# Fitting a minibinder to a YCII-related domain-containing protein

This site on a YCII-related domain-containing protein poses a mixed chemical problem. Greasy methionines and a valine sit among polar side chains and glycines that leave backbone exposed, so a binder has to cover nonpolar surface without stranding hydrogen-bonding groups. All structures and outcomes here are computed, and none is measured.

Target sequence: MKFLTMVKTLNPEVARQPPQALMQAIVQLGMEAGARMTETGGMSLAGTVSTRQGQLLTDGPFAEAKEMVGGYAIYELDSDAEIVRWTERFVELHRKHWPEWDGEVTILHLQQFNMAG

Starting binder: SNESLVQEIIEIFAKAIINGAAEEDIKKVEKVLESEELKALSIEELITIIDAVVEVGSKKDSPGGQFMFLFILTILVLLINKKKAEQ

Predicted complex (target, then binder):
């Protein structure tokens, strides 16, 4: 089963700089996940493209030196219970090392459609 | 000995983080991250590089520096995980 997790900081005006101890712990957790974590990285807002009442609306692209708005990871796991346990461990590291951080992790199933058949 | 290569890589990554992800530094980092020399390092050597990058990144409070060190850490962790899976 394939999952996407997205990490969002809810108080970015307060929680700006992750502590070294948190970053070290997150690296260790990622190495423990091993091949189960197939992708991870940061997210920054590049722009939006939308339609409203038939009108095309484009906002962006936003320029270089973007601040990150969050992080993501993609996991290959056997169950919902497994991704919830990995995600709880990730959030607990924030509680331990960065208690002023208010944040959330959204967990999505990635349903892969077989386009060949 | 890979000690001099490891130190050279650390210096390239640290400079990119300190300079706040200038375009020239981004290109050098990308070249190293794609290199066969980096991919050939042992897990222990890669962890040494990670520890140095975390230390430099924790001291630099700039958005470009934060982006650069996260980019480097992400690729190094994925490389280590790939090497572990091949063992």

The binder faces the target with helices 4 and 5. Swaps are always in the binder, and each variant is compared with the template, the best design so far.

## Variant 1

The swaps are V to A at position 54 and Q to L at position 66. On helix 4, V54 grazes target Q20 and Q24; on helix 5, Q66 hydrogen-bonds to target Q17.

This ranks worse, with no reliable pose. Less nonpolar bulk or the missing amide could be responsible.

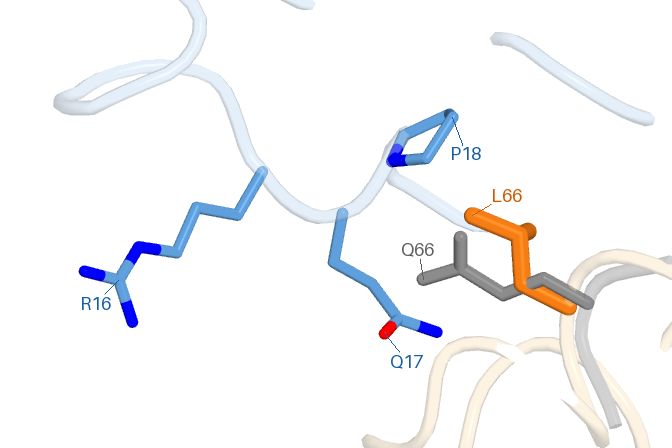
Q to L at position 66, old side chain gray and new orange, with target R16, Q17 and P18 in blue. Only one of the repeated predictions is pictured each time, with dashes for its possible hydrogen bonds; the description keeps to bonds found in a majority of the models.

## Variant 2

Next come S to L at position 58 and L to K at position 78. S58, on helix 4, rests against target Q20, while L78, on helix 5, skims target M37, T38 and E39.

Predicted affinity falls. The binder's placement is uncertain, so contacts cannot explain why.

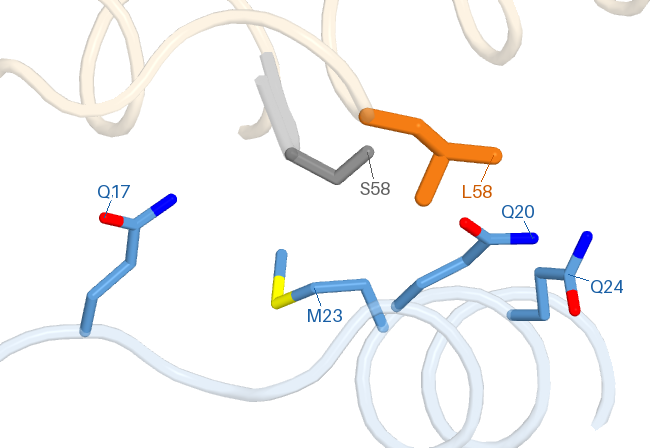
S to L at position 58, beside target Q17, Q20, M23 and Q24.

## Variant 3

V to D at position 54 accompanies D to T at position 61. V54 lightly touches target Q20 and Q24, and loop residue D61 brushes target Q17.

The pair ranks worse and yields no dependable complex. One possible cost is stripping water from a charge at position 54.

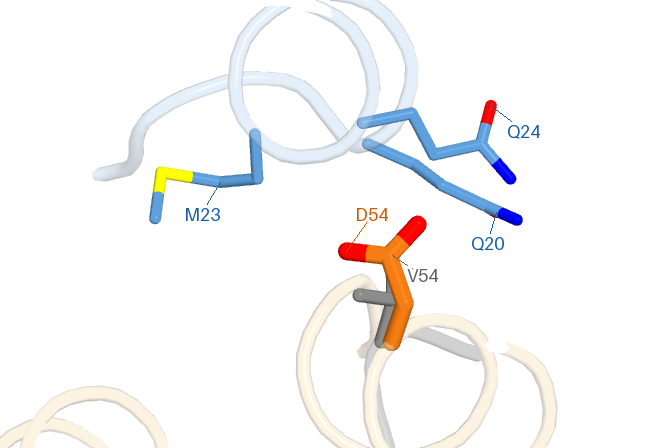
V to D at position 54, laid onto the template's pose, with target Q20, M23 and Q24.

## Variant 4

Helix 5 takes L to V at position 78 and A to I at position 85. L78 has only glancing contact with target M37 through E39, as does A85 with target A35.

Predicted affinity drops, and the pose is unresolved. Both replacements are beta-branched, which may suit the helix poorly.

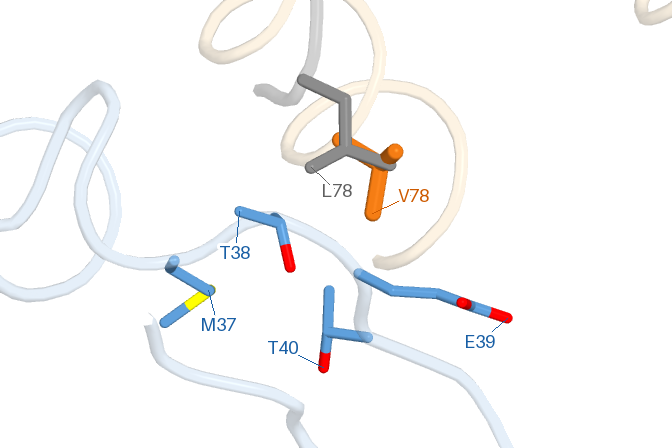
L to V at position 78, facing target M37 through T40.

## Variant 5

Here we have I to K at position 47 and T to G at position 74. I47, on helix 4, just reaches target M31, and T74, on helix 5, packs against target strand residue T40.

This ranks far better and becomes the template. K47 lies against target M31, G74 only grazes T40, and binder L78 gains packing with target M37. Removing threonine may let the helix settle closer, while lysine's hydrocarbon stem suits methionine. Neither swap is tested alone.

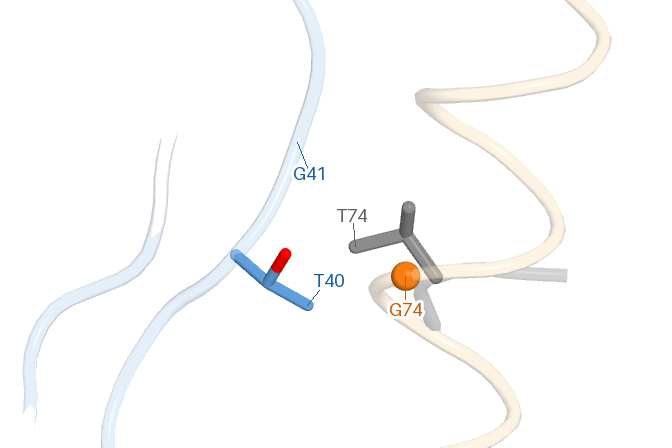
T to G at position 74, opposite target T40 and G41.

## Variant 6

G to L at position 74 joins L to Y at position 78. G74 skims target T40, and L78 covers target M37 through T40.

The variant ranks worse. L74 meets target T40, Y78 packs only against T38, and binder K47 loses target M31 despite gains elsewhere. The added bulk probably shifts the binder.

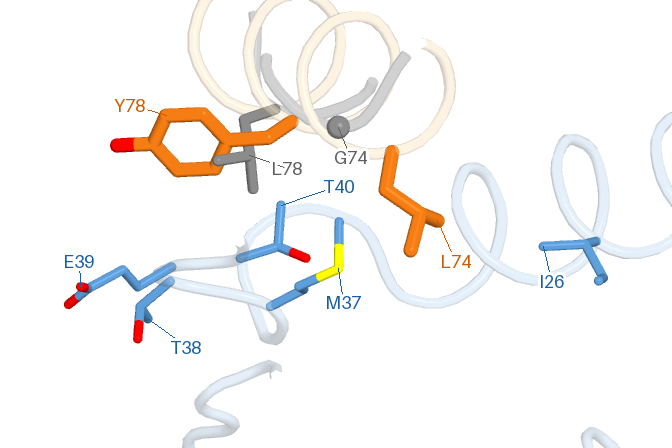
L to Y at position 78 and G to L at position 74, with target I26 and M37 through T40.

## Variant 7

The swaps are K to S at position 59 and N to T at position 81. K59's backbone hydrogen-bonds to target Q17. N81, on helix 5, bonds to the backbone of target G30 and G34.

Predicted affinity falls sharply. T81 still touches target G34 and S59 brushes Q17, but those hydrogen bonds vanish. Threonine may lack the reach of asparagine's amide.

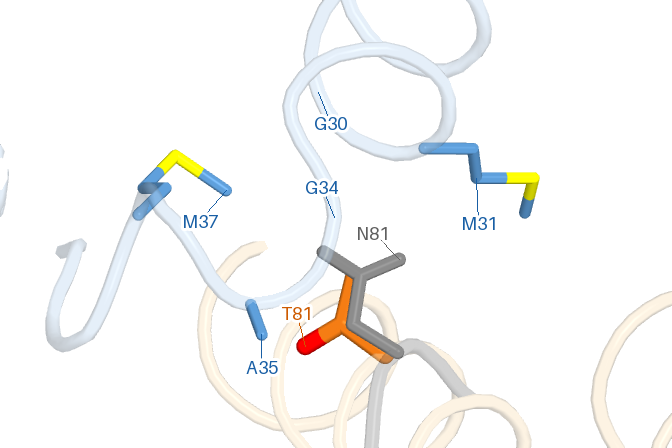
N to T at position 81, near target G30, M31 and G34.

## Variant 8

L to Q at position 78 comes with K to W at position 84. L78 lies across target M37 through T40; K84 grazes target M31.

This ranks far worse, without a trustworthy pose. A polar amide may replace leucine's packing poorly, or tryptophan may crowd the edge.

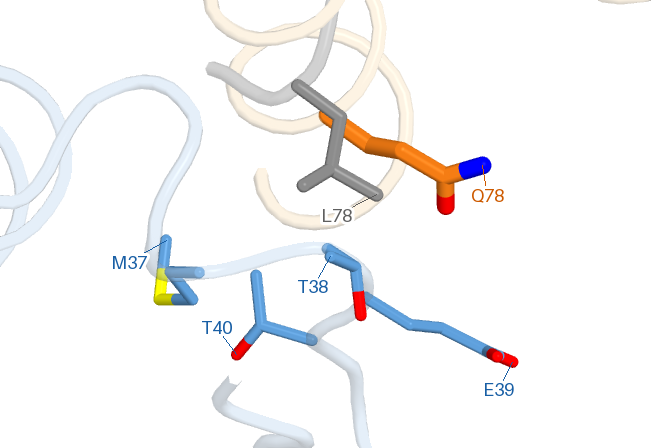
L to Q at position 78, alongside target M37 through T40.

## Variant 9

Now take G to F at position 57 and N to E at position 81. G57 sits lightly against target Q17 and M23, and N81 bonds to target G30 and G34.

A large fall in predicted affinity follows, with no credible placement. Glutamate's carboxylate cannot donate hydrogen bonds to backbone carbonyls, and phenylalanine may not fit; either could contribute.

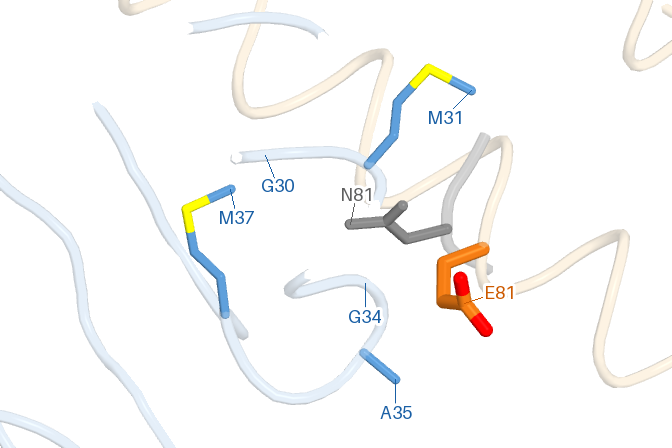
N to E at position 81, near target G30, M31 and G34.

## Variant 10

K to Y at position 59 is paired with L to A at position 70. K59 makes its backbone bond to target Q17, while L70 contacts target loop residue M68.

The ranking is essentially unchanged, so the template stays. Y59 loses the bond, and A70 still reaches target M68. That bond looks dispensable, pointing toward position 81 as the trouble in variant 7.

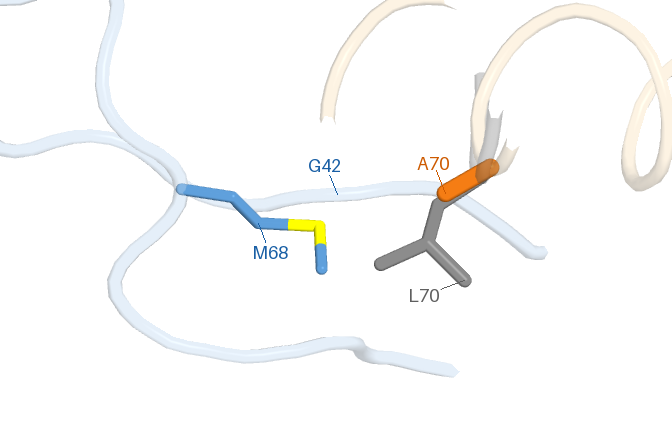
L to A at position 70, with target G42 and M68.

## Variant 11

The swaps are V to I at position 54 and F to S at position 71. V54 packs against target Q20 and M23, and F71, on helix 5, brushes target G42.

Predicted affinity rises substantially, and both swaps carry forward. I54 adds target Q24, S71 hydrogen-bonds to the backbone of target G42, and binder F67 gains target M43 and S44. Isoleucine plausibly fills more space while a small hydroxyl suits the exposed strand, though their shares cannot be separated.

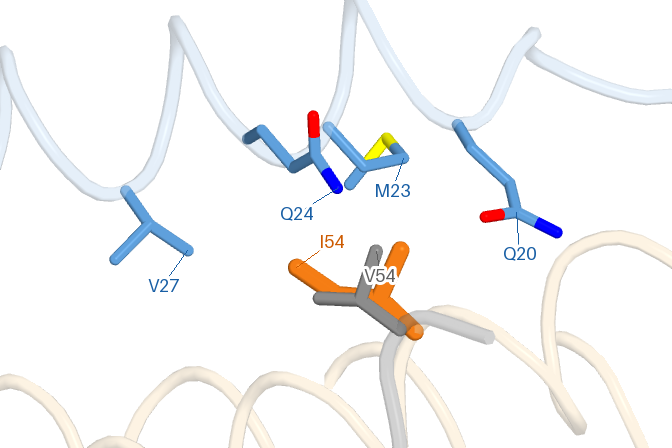
V to I at position 54, against target Q20, M23, Q24 and V27.

## Variant 12

Helix 5 receives L to G at position 73 and L to G at position 78. These leucines contact target V27 and target M37 through T40, respectively.

The result ranks far worse. Neither glycine keeps a stable contact, and binder S71 loses its bond to target G42. Lost packing and a floppier helix are both likely costs.

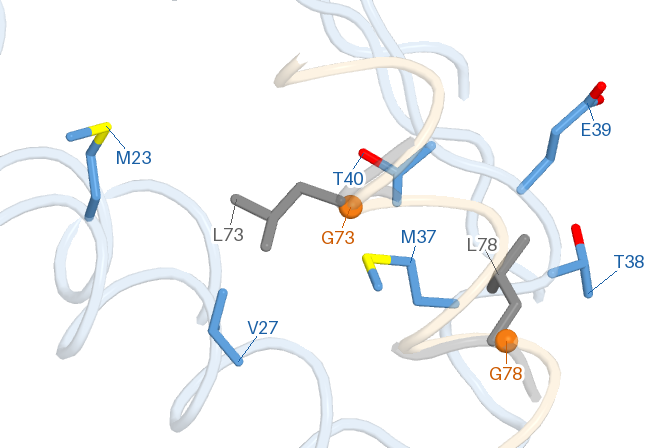
L to G at positions 73 and 78, with target M23, V27 and M37 through T40.

## Variant 13

F to W at position 67 goes with F to Y at position 69. F67 covers target G42 through S44, and F69 meets target M23.

Predicted affinity holds about level, and neither swap is kept. W67 contacts target G42 and S44, Y69 retains M23, and other contacts come and go. Both positions seem to tolerate a larger aromatic group.

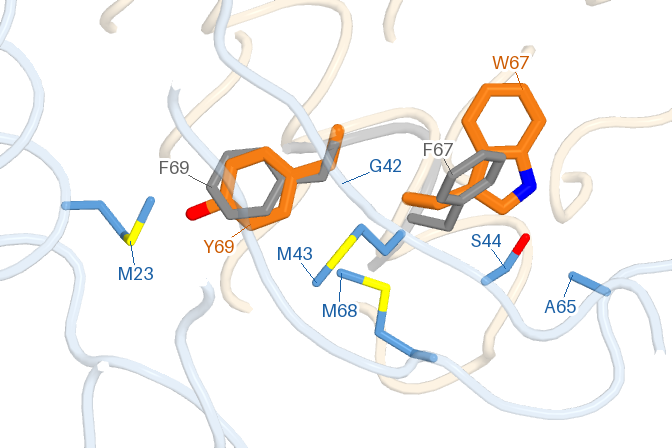
F to W at position 67 and F to Y at position 69, with target M23 and G42 through S44.

## Variant 14

Next are E to Q at position 55 and L to T at position 70. E55 grazes target Q20; L70 rests on target G42 and M68.

This ranks about the same, leaving the template in place. Q55 remains peripheral, and T70 packs against target G41 and G42. As in variant 10, leucine appears optional here.

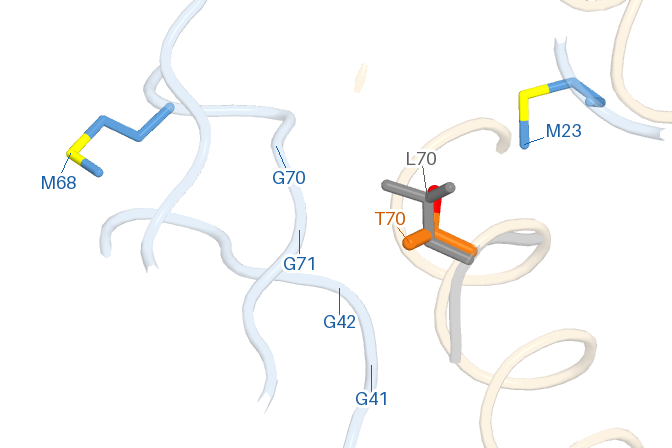
L to T at position 70, near target G41, G42 and M68.

## Variant 15

The swaps are K to V at position 60 and I to A at position 75. Loop residue K60 brushes target Q17, while I75, on helix 5, has no consistent target contact.

The variant ranks better and takes over as template. V60 and A75 only skim target Q17 and T40, respectively, but binder D51 gains a hydrogen bond to target Q24, and binder D61 a backbone bond to target R16. The benefit may be indirect, through adjusted seating.

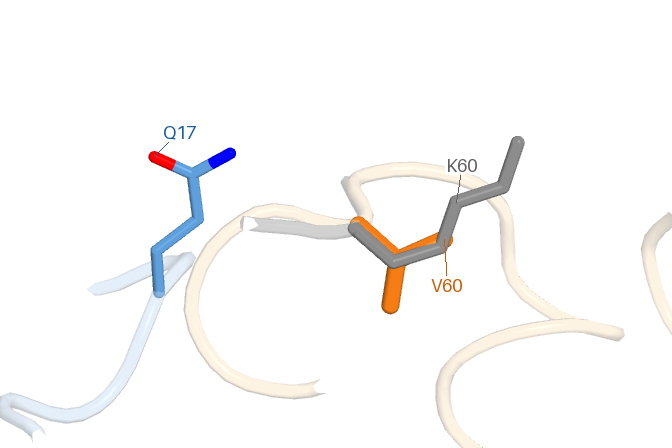
K to V at position 60, beside target Q17.

## Variant 16

Q to I at position 66 accompanies F to Q at position 67. Q66 bonds to the backbone of target R16, and F67 lies over target G42 through S44.

Predicted affinity hardly moves, and the template stands. I66 packs against target V69, while Q67 hydrogen-bonds to target S44 and the G42 backbone. These gains may offset lost contacts with target R16, E67 and M68.

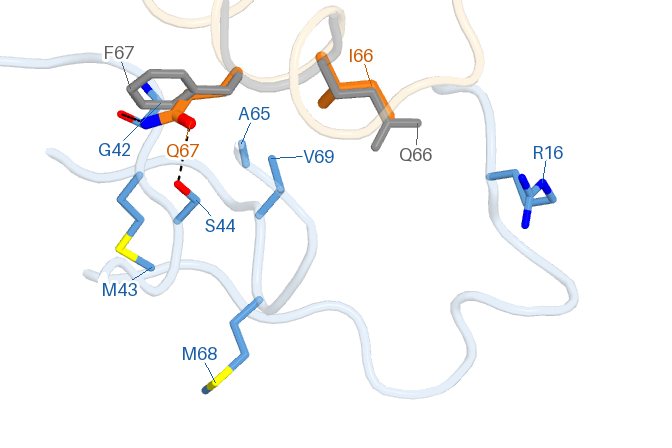
F to Q at position 67 and Q to I at position 66, with target R16, G42, S44 and V69.

## Variant 17

P to S at position 63 joins F to T at position 67. P63 contacts target K66 and E67, and binder F67 covers target G42 through S44.

The ranking is much the same, so neither swap is retained. S63 meets target A65, and T67 keeps all three strand contacts, suggesting that a ring is unnecessary.

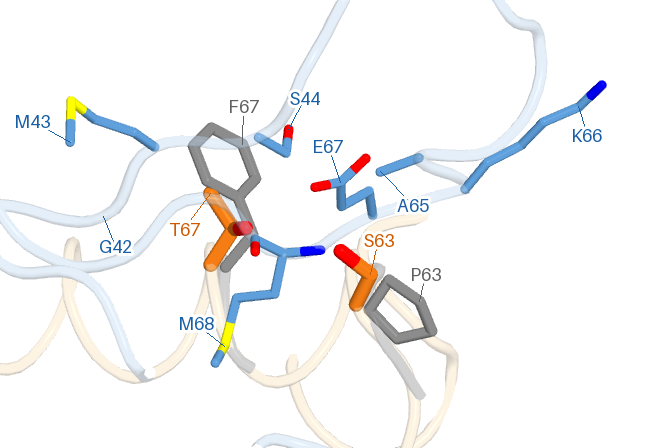
F to T at position 67 and P to S at position 63, with target G42 through S44 and A65 through M68.

## What this target wants

Variant 15 is the overall best, ranking far better than the start with a confidently predicted interface. It carries K47, I54, V60, S71, G74 and A75.

Final binder: SNESLVQEIIEIFAKAIINGAAEEDIKKVEKVLESEELKALSIEELKTIIDAVIEVGSKVDSPGGQFMFLSILGALVLLINKKKAEQ

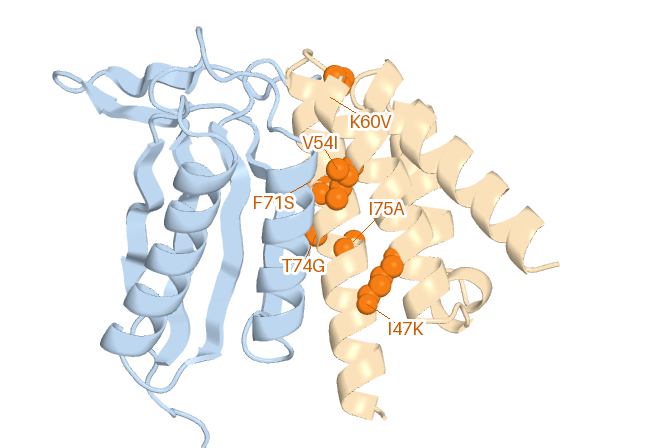
The final complex, target pale blue and binder pale orange, with side chains that differ from the start as orange spheres.

The predictions favor nonpolar packing along the target helix bearing M23, V27 and M31, supplied by binder I50, I54, F69, L73, V77, I80 and the stem of K47. Toward the target strand, they favor small binder residues: serine at 71 for a backbone hydrogen bond, glycine at 74 and alanine at 75. Leucine is preferred at 78, and asparagine at 81 to bond with target G30 and G34. Binder D51 adds a hydrogen bond to target Q24, and binder D61 a salt bridge with target R16.

Binder positions 63, 67 and 70 look tolerant. The predictions argue against alanine or aspartate at 54, bulk at 74, stripping the side chain from 73, and replacing L78 or N81. Because every variant contains two swaps, these single-position preferences remain inferences.